Mutations in a minibinder against bacterial FabZ

The target was FabZ, the 3-hydroxyacyl-[acyl-carrier-protein] dehydratase of bacterial fatty acid synthesis. Its binding site combined helices, strands and loops into a largely hydrophobic surface with a few polar groups. All structures and outcomes given here are computed predictions, plausible but never checked by measurement.

Target sequence: MSEELTNEEKLSFDILGIMKLLPHRYPFLLVDRITECAPAKYIKGYKNITMNEDLFNGHFPNNPIFPGVLQVEALAQISACTLLVKPEYAGKLVLFAGIDNVRFKRVVRPGDRLDFYVEVTKIKGPFGKTKCVASVDGEVACEAELMCALQ

Starting binder, 65 residues: GSEEEERLKIEIAGAKWLLRMQRKPYEKVKNSKDRDEEVLAAIEYSISVYEKFLKDLQRQLAALQ

Predicted starting complex, target first:
Amino acid sequence: MSEELTNEEKLSFDILGIMKLLPHRYPFLLVDRITECAPAKYIKGYKNITMNEDLFNGHFPNNPIFPGVLQVEALAQISACTLLVKPEYAGKLVLFAGIDNVRFKRVVRPGDRLDFYVEVTKIKGPFGKTKCVASVDGEVACEAELMCALQ
Amino acid sequence: GSEEEERLKIEIAGAKWLLRMQRKPYEKVKNSKDRDEEVLAAIEYSISVYEKFLKDLQRQLAALQ
């Protein structure tokens, strides 16, 4: 009997599921869907970038651009979910402790779907390190290495 | 200005917006009667990360001018 194909290691969440994992709310919840999550190993998801977002009111008239720093914040939010999906960490806080090697490679605008991929590269005690990529149509927009801590 | 200068201005504006969005939840937790010190610390860590990021972006922009 093949039991290794159970979905115990591959989770997905709609926005209601994400709201149970993360405390962030409008306008600072930056993950719309988690499409695949292997707890403490990797996670995939996305955010639709739309013209109606508060950020684009006044930034910049006739040239709406989704800043790379908000891509880093979105990656931090979905990175935290890789741990928070585990029952032993439910309700815990994951601290955003640092960023390294941030690269912004293309402009992201309303109309883009910003795809996230996060891989856990190291866990040491309460600290985790992740390698993160945000992409549009398979083209990298942001790369970063994030450090988080379980509190 | 240059492509790098314009990119830096965009990132600076984004970082300022991000920090502004942190202010309200920060003050709410900080001023609550039974404030949750773990939640407060988590917000302070995030603010610290992005304040350093903003300061570095501003330094980079100043160096181009």
């Amino acid at each position: 009997m093949s039991e290794e194909l159970t979905n115990e290691e591959k989770l997905s969440f709609d926005i209601l599921g994400i709201m149970k994992l993360l405390p962030h709310r409008y306008p600072f919840l930056l993950v719309d869907r988690i499409t695949e999550c292997a707890p403490a190993k990797y996670i995939k998801g996305y955010k639709n970038i739309t013209m109606n977002e508060d950020l684009f009111n006044g930034h910049f008239p006739n040239n709406p651009i989704f800043p790379g720093v908000l891509q880093v914040e979105a990656l931090a939010q979905i990175s935290a979910c890789t741990l928070l999906v585990k029952p032993e960490y439910a309700g815990k806080l994951v601290l955003f402790a640092g960023i390294d090697n941030v690269r912004f490679k293309r402009v992201v605008r309303p109309g883009d779907r910003l795809d996230f991929y996060v891989e856990v590269t190291k866990i040491k005690g309460p600290f985790g390190k992740t390698k993160c990529v945000a992409s549009v149509d398979g083209e990298v927009a942001c790369e970063a290495e994030l450090m988080c801590a379980l509190q | 200005g240059s492509e790098e200068e314009e990119r830096l201005k965009i990132e600076i504006a984004g970082a300022k917006w991000l920090l502004r969005m942190q202010r309200k939840p920060y003050e709410k937790v900080k001023n609550s009667k039974d404030r949750d010190e773990e939640v407060l610390a988590a917000i302070e860590y995030s603010i610290s990360v992005y304040e350093k990021f903003l300061k570095d972006l501003q330094r980079q922009l100043a160096a181009l001018q």

The binder met FabZ with two helices. The first lay against target residues including F28, F60 and G68 to L70, while the second reached V69, E73 and the strand residues L95, F96 and I99. Each design was made from and compared with the baseline, meaning the best design up to that point.

Carrying V to Y at position 49 and Y to M at position 50, the binder was predicted to attach far less firmly. In the baseline, V49 rested on target F96 and I99, while Y50 touched target V69, E73 and F96 and hydrogen bonded to both the side chain and backbone of E73. The new design could not be placed reliably. Methionine lacks tyrosine's hydroxyl, and a ring at 49 may have crowded the strand, but the two effects could not be separated.

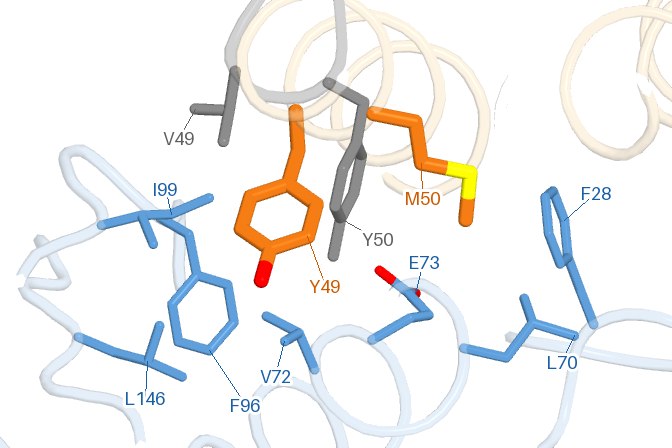
V to Y at position 49 and Y to M at position 50 near target E73, F96 and I99, with old side chains gray, new ones orange and target residues blue. Dashes in these pictures mark polar contacts in a single prediction; the description keeps to bonds found in a majority of the models.

Due to Y to F at position 50, the modelled interaction was undermined. The ring still met target V69, E73 and F96 and added V72 and I99, while binder W17 picked up target D54. Both hydrogen bonds to E73 went with the hydroxyl, however, which suggested that they were worth more than the extra packing.

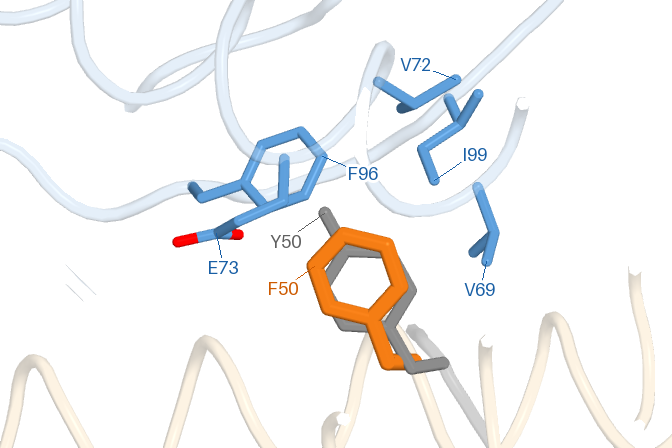
Y to F at position 50, with target V69, V72, E73, F96 and I99.

With K to M at position 9 and Y to N at position 50 in place, the baseline was expected to remain much the better binder. Binder K9 had no lasting contact with FabZ, and the mutant had no dependable binding geometry. Asparagine can hydrogen bond but was probably too short to stand in for tyrosine at target E73, although it was not tested alone.

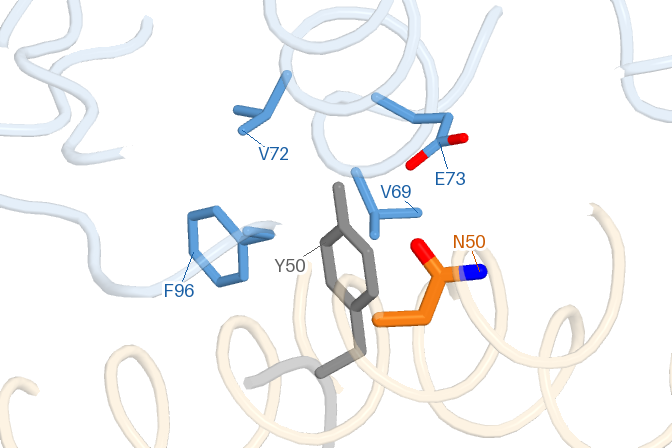
Y to N at position 50, beside target V69, V72, E73 and F96.

After E to D at position 11 and Y to F at position 50, the binder showed a large loss in predicted affinity, and its placement became uncertain. Binder E11 had lain against target G68 and F104 and hydrogen bonded to the backbone of G68 and V69. The pair fared worse than the mutation at 50 alone, implying that shortening the acid carried a cost of its own.

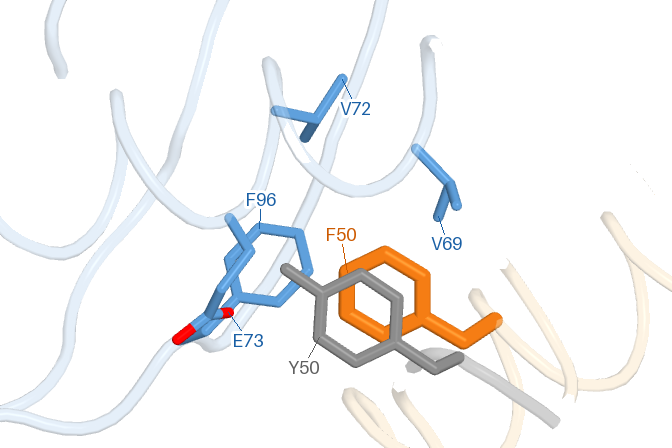
Y to F at position 50, among target V69, V72, E73 and F96.

The substitutions E to K at position 11 and M to A at position 21 sharply reduced computed affinity. No trustworthy complex emerged. Lysine cannot accept hydrogen bonds as glutamate does, and alanine removes most of the side chain that had covered target P27 and F28, so either could have contributed.

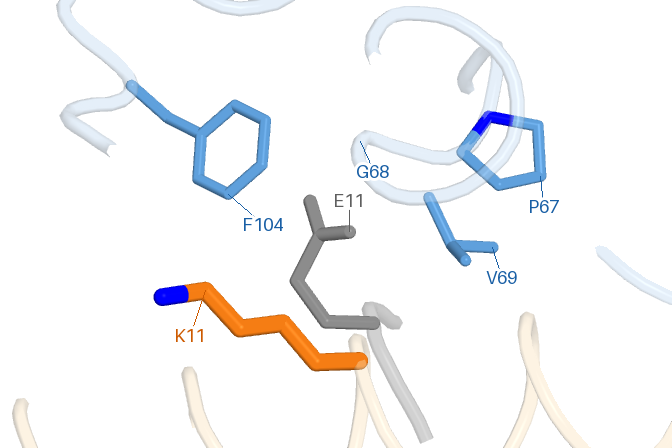
E to K at position 11, with target P67, G68, V69 and F104.

Carrying G to Y at position 14, the binder was expected to hold FabZ much less firmly. The glycine had only grazed target P67 and V69, and the mutant found no clear position on the target. The first helix probably passed too close to FabZ here to leave room for an aromatic ring.

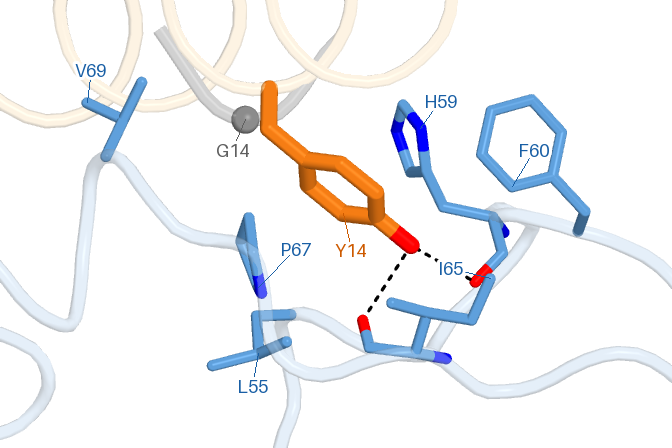
G to Y at position 14, near target H59, F60, I65, P67 and V69.

Due to E to Q at position 11, the predicted interaction was severely undermined, leaving no reliable arrangement to inspect. Glutamine has nearly the same reach as glutamate but no charge. The backbone of target G68 and V69 therefore seemed to prefer a carboxylate, whose two oxygens can both accept hydrogen bonds from backbone NH groups.

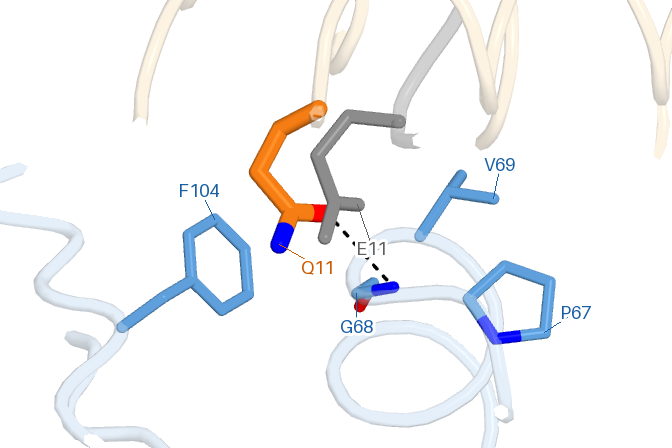
E to Q at position 11, beside target P67, G68, V69 and F104.

When A to K at position 13 went ahead, the baseline stayed far ahead as the predicted binder. The alanine had sat against target F60, and the mutant could not be positioned with confidence. A long, charged side chain was likely a poor replacement for a methyl group next to that ring.

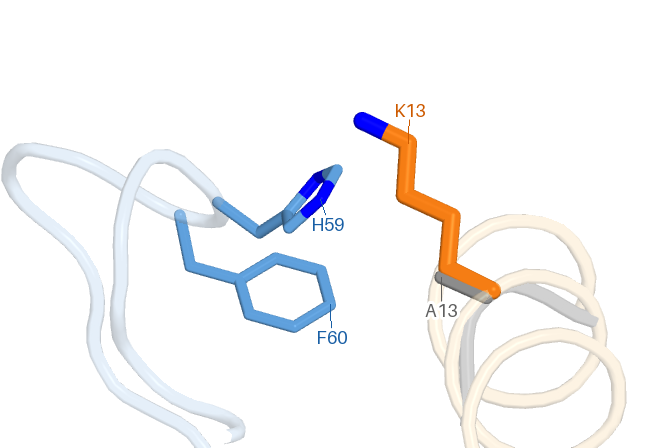
A to K at position 13, with target H59 and F60.

After V to L at position 39 and E to A at position 44, the binder showed a gain in predicted affinity. On the second helix, L39 only brushed target L93, where valine had made firmer contact, and position 44 had no steady partner before or after. Binder V49 gained target G98, while binder M21 lost target P27. These contacts did not explain the gain. Leucine and alanine both favor helices, which may have helped, but neither was tested separately. Both mutations entered the baseline.

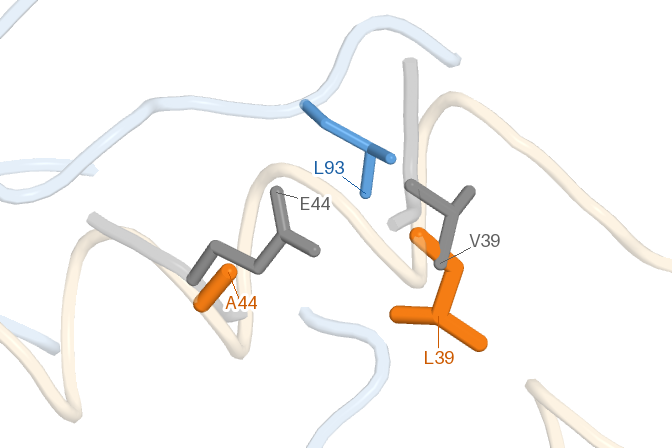
V to L at position 39 and E to A at position 44, with target L93.

The F to I substitution at position 53 greatly reduced modelled affinity. Phenylalanine had contacted target V69, V102 and F104, and isoleucine exchanged V102 for V72 and I99. The binder shifted: its R7, W17 and L18 gained target K105, G58 and P67 respectively, but its W17 left target L70 and its V49 left target A97 and G98. The flat ring may have helped seat both helices in a way that a smaller, branched side chain could not.

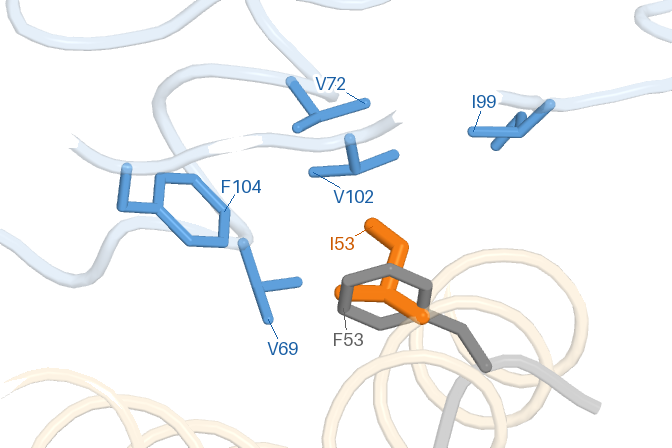
F to I at position 53, among target V69, V72, I99, V102 and F104.

Carrying E to R at position 11, the binder was computed to attach much more weakly, with no well-defined orientation. The baseline glutamate fitted against target P67, G68 and F104 while bonding to the backbone of G68 and V69. Arginine is larger, positive and a hydrogen bond donor, so it probably could not fill that role.

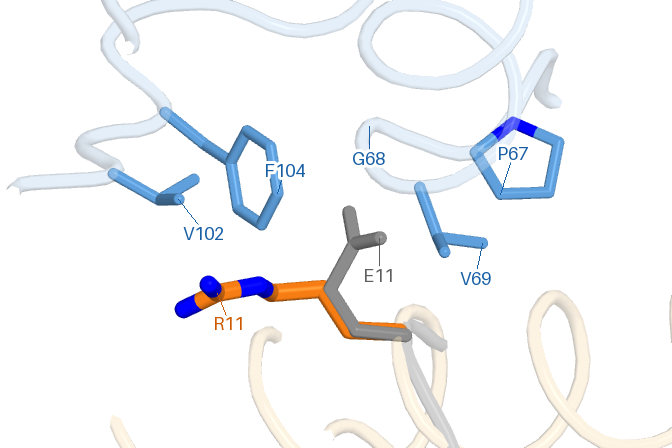
E to R at position 11, laid onto the earlier design's pose, with target P67, G68, V69, V102 and F104.

Due to E to D at position 11, this time alone, the modelled interaction was badly undermined. The complex was too uncertain to yield contacts. Aspartate keeps the charge but is one methylene shorter, suggesting that the carboxylate also needed glutamate's length to reach the target backbone.

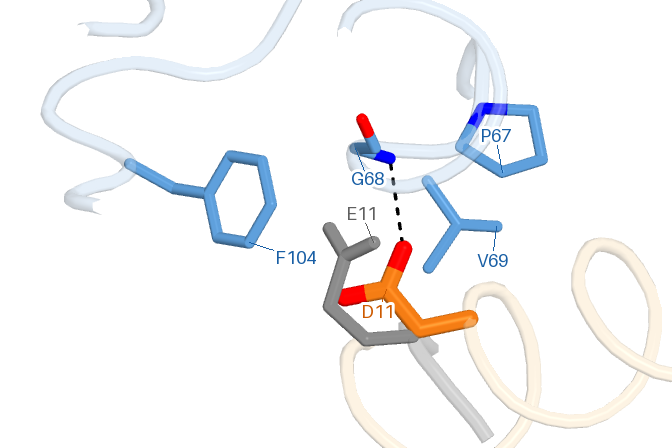
E to D at position 11, near target P67, G68, V69 and F104.

Once E to F at position 11 and W to Y at position 17 were made, the baseline was predicted to be the better binder by far. The mutant did not settle convincingly on FabZ. Phenylalanine could not supply glutamate's hydrogen bonds, and tyrosine offered less surface than the tryptophan that had covered target L55 and L70. The share due to position 17 remained unknown.

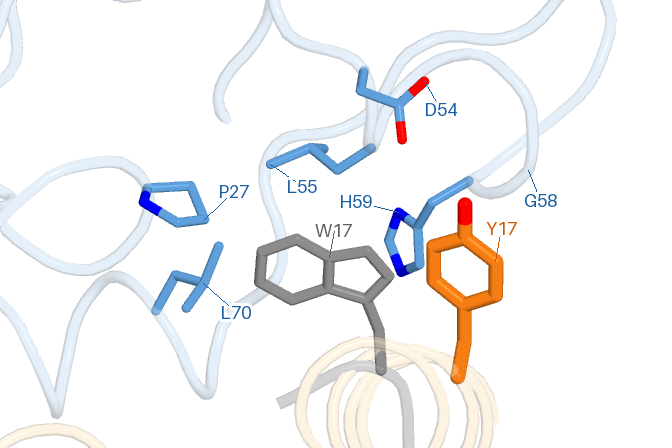
W to Y at position 17, with target P27, D54, L55, H59 and L70.

After P to R at position 25, the binder showed a large gain in predicted affinity. Proline had made no stable contact from this part of the first helix, whereas arginine lay against target loop residue H24. Its long side chain and flat guanidinium group are well suited to packing against histidine. Removing proline may also have eased the helix by restoring a backbone NH. This mutation joined those at 39 and 44 in the baseline.

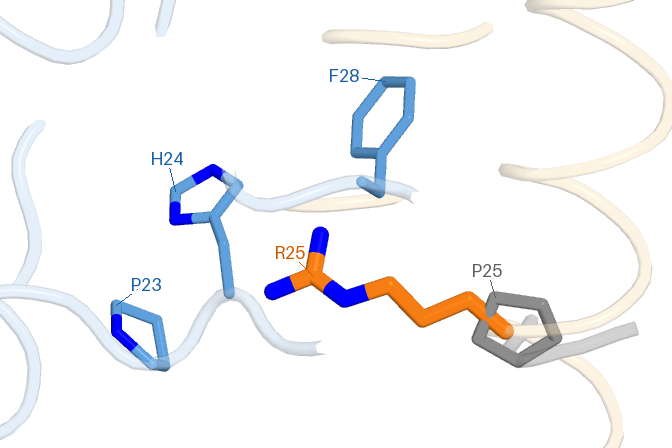
P to R at position 25, beside target P23, H24 and F28.

The Y to R substitution at position 50 strongly reduced expected affinity. Arginine formed a salt bridge with target E73 and still touched F96, but gave up V69, I99 and the backbone hydrogen bond. Binder R25, L39 and V49 also lost target H24, P23 and I99 respectively. Charge pairing apparently could not replace a ring and hydroxyl in such hydrophobic surroundings.

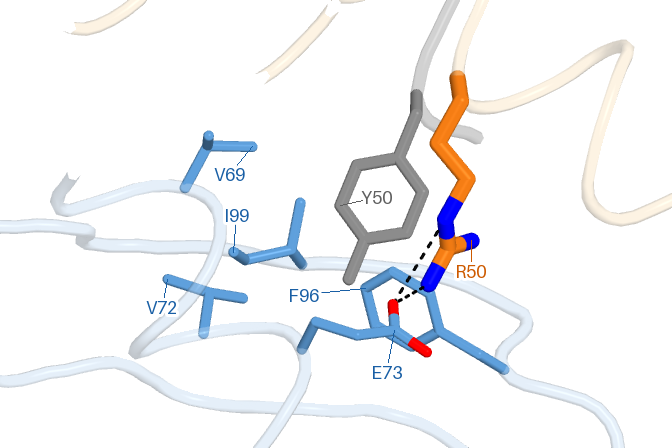
Y to R at position 50, among target V69, V72, E73, F96 and I99.

Carrying E to M at position 11 and L to F at position 18, the binder was predicted to grip far less firmly. Methionine kept only target F104 and made no backbone hydrogen bonds. Leucine had touched target F28, V69, L70 and E73, but the larger phenylalanine reached just V69 and L70. Binder R25 moved from target H24 to F28, and binder L39 lost target P23. Both mutated positions lost contacts, so neither could be singled out.

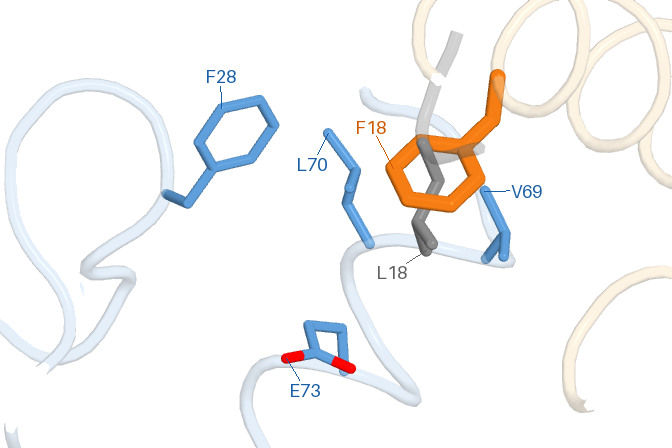
L to F at position 18, with target F28, V69, L70 and E73.

Due to M to Y at position 21 and A to Y at position 42, the computed interaction was greatly undermined. Binder Y21 retained target P27 and F28. Where alanine had skimmed target L93 and L95, binder Y42 pressed on both and hydrogen bonded to target H24, and binder Y45 added target A97. However, binder R25 lost H24 and binder E11 lost its packing against target G68. The tyrosine at 42 may have displaced the arginine, though the paired mutations left that unproven.

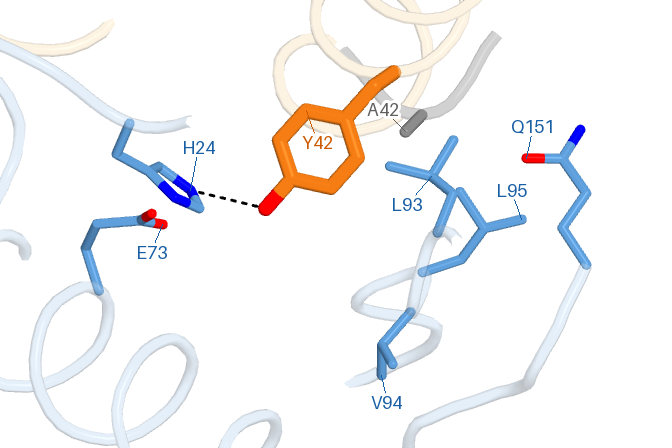
A to Y at position 42, near target H24, L93 and L95.

With E to V at position 11 in place, the baseline was expected to bind far better than the mutant, which had no credible placement. Short, branched and nonpolar, valine presumably left the backbone of target G68 and V69 without its hydrogen bond partner.

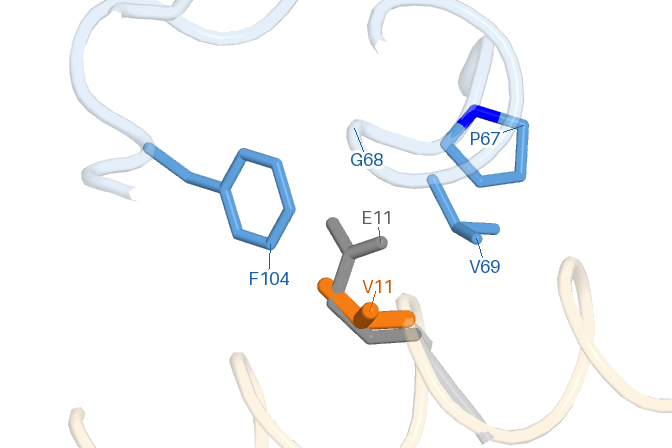
E to V at position 11, laid onto the earlier design's pose, with target P67, G68, V69 and F104.

The best design overall carried P to R at position 25, V to L at position 39 and E to A at position 44, and was predicted to bind far better than the start. In its confidently modelled interface, binder R25 and L39 met target H24 and P23 respectively. Binder W17 touched target P27, L55, H59 and L70 and hydrogen bonded to D54.

Final binder: GSEEEERLKIEIAGAKWLLRMQRKRYEKVKNSKDRDEELLAAIAYSISVYEKFLKDLQRQLAALQ

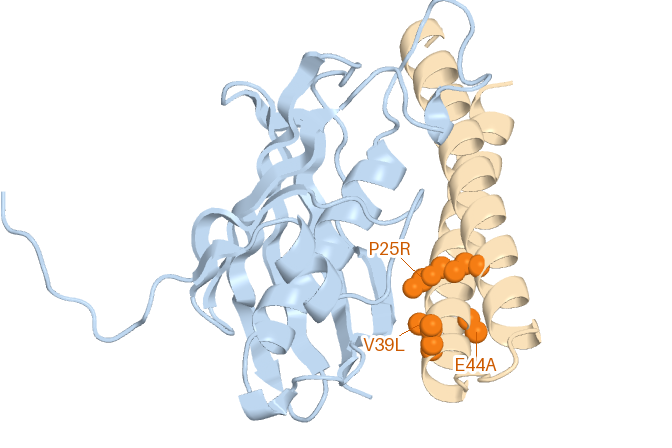
The whole final complex, with FabZ pale blue, the binder pale orange and side chains that differ from the start as orange spheres.

Taken together, the predictions favored two polar anchors amid hydrophobic packing. Binder position 11 called for glutamate, apparently for both its charge and its reach to the backbone of target G68 and V69. Position 50 called for tyrosine, with its ring among target V69, F96 and I99 and its hydroxyl at E73. The predictions also favored phenylalanine at 53 against target V69 and F104, and arginine over proline at 25 beside target H24. Leucine at 39 and alanine at 44 were supported only as a pair. Binder I10, W17, L18, M21, Y45 and V49 supplied further packing, though none was varied alone. The predictions argued against bulky side chains at 13 and 14, and against even conservative changes to either anchor.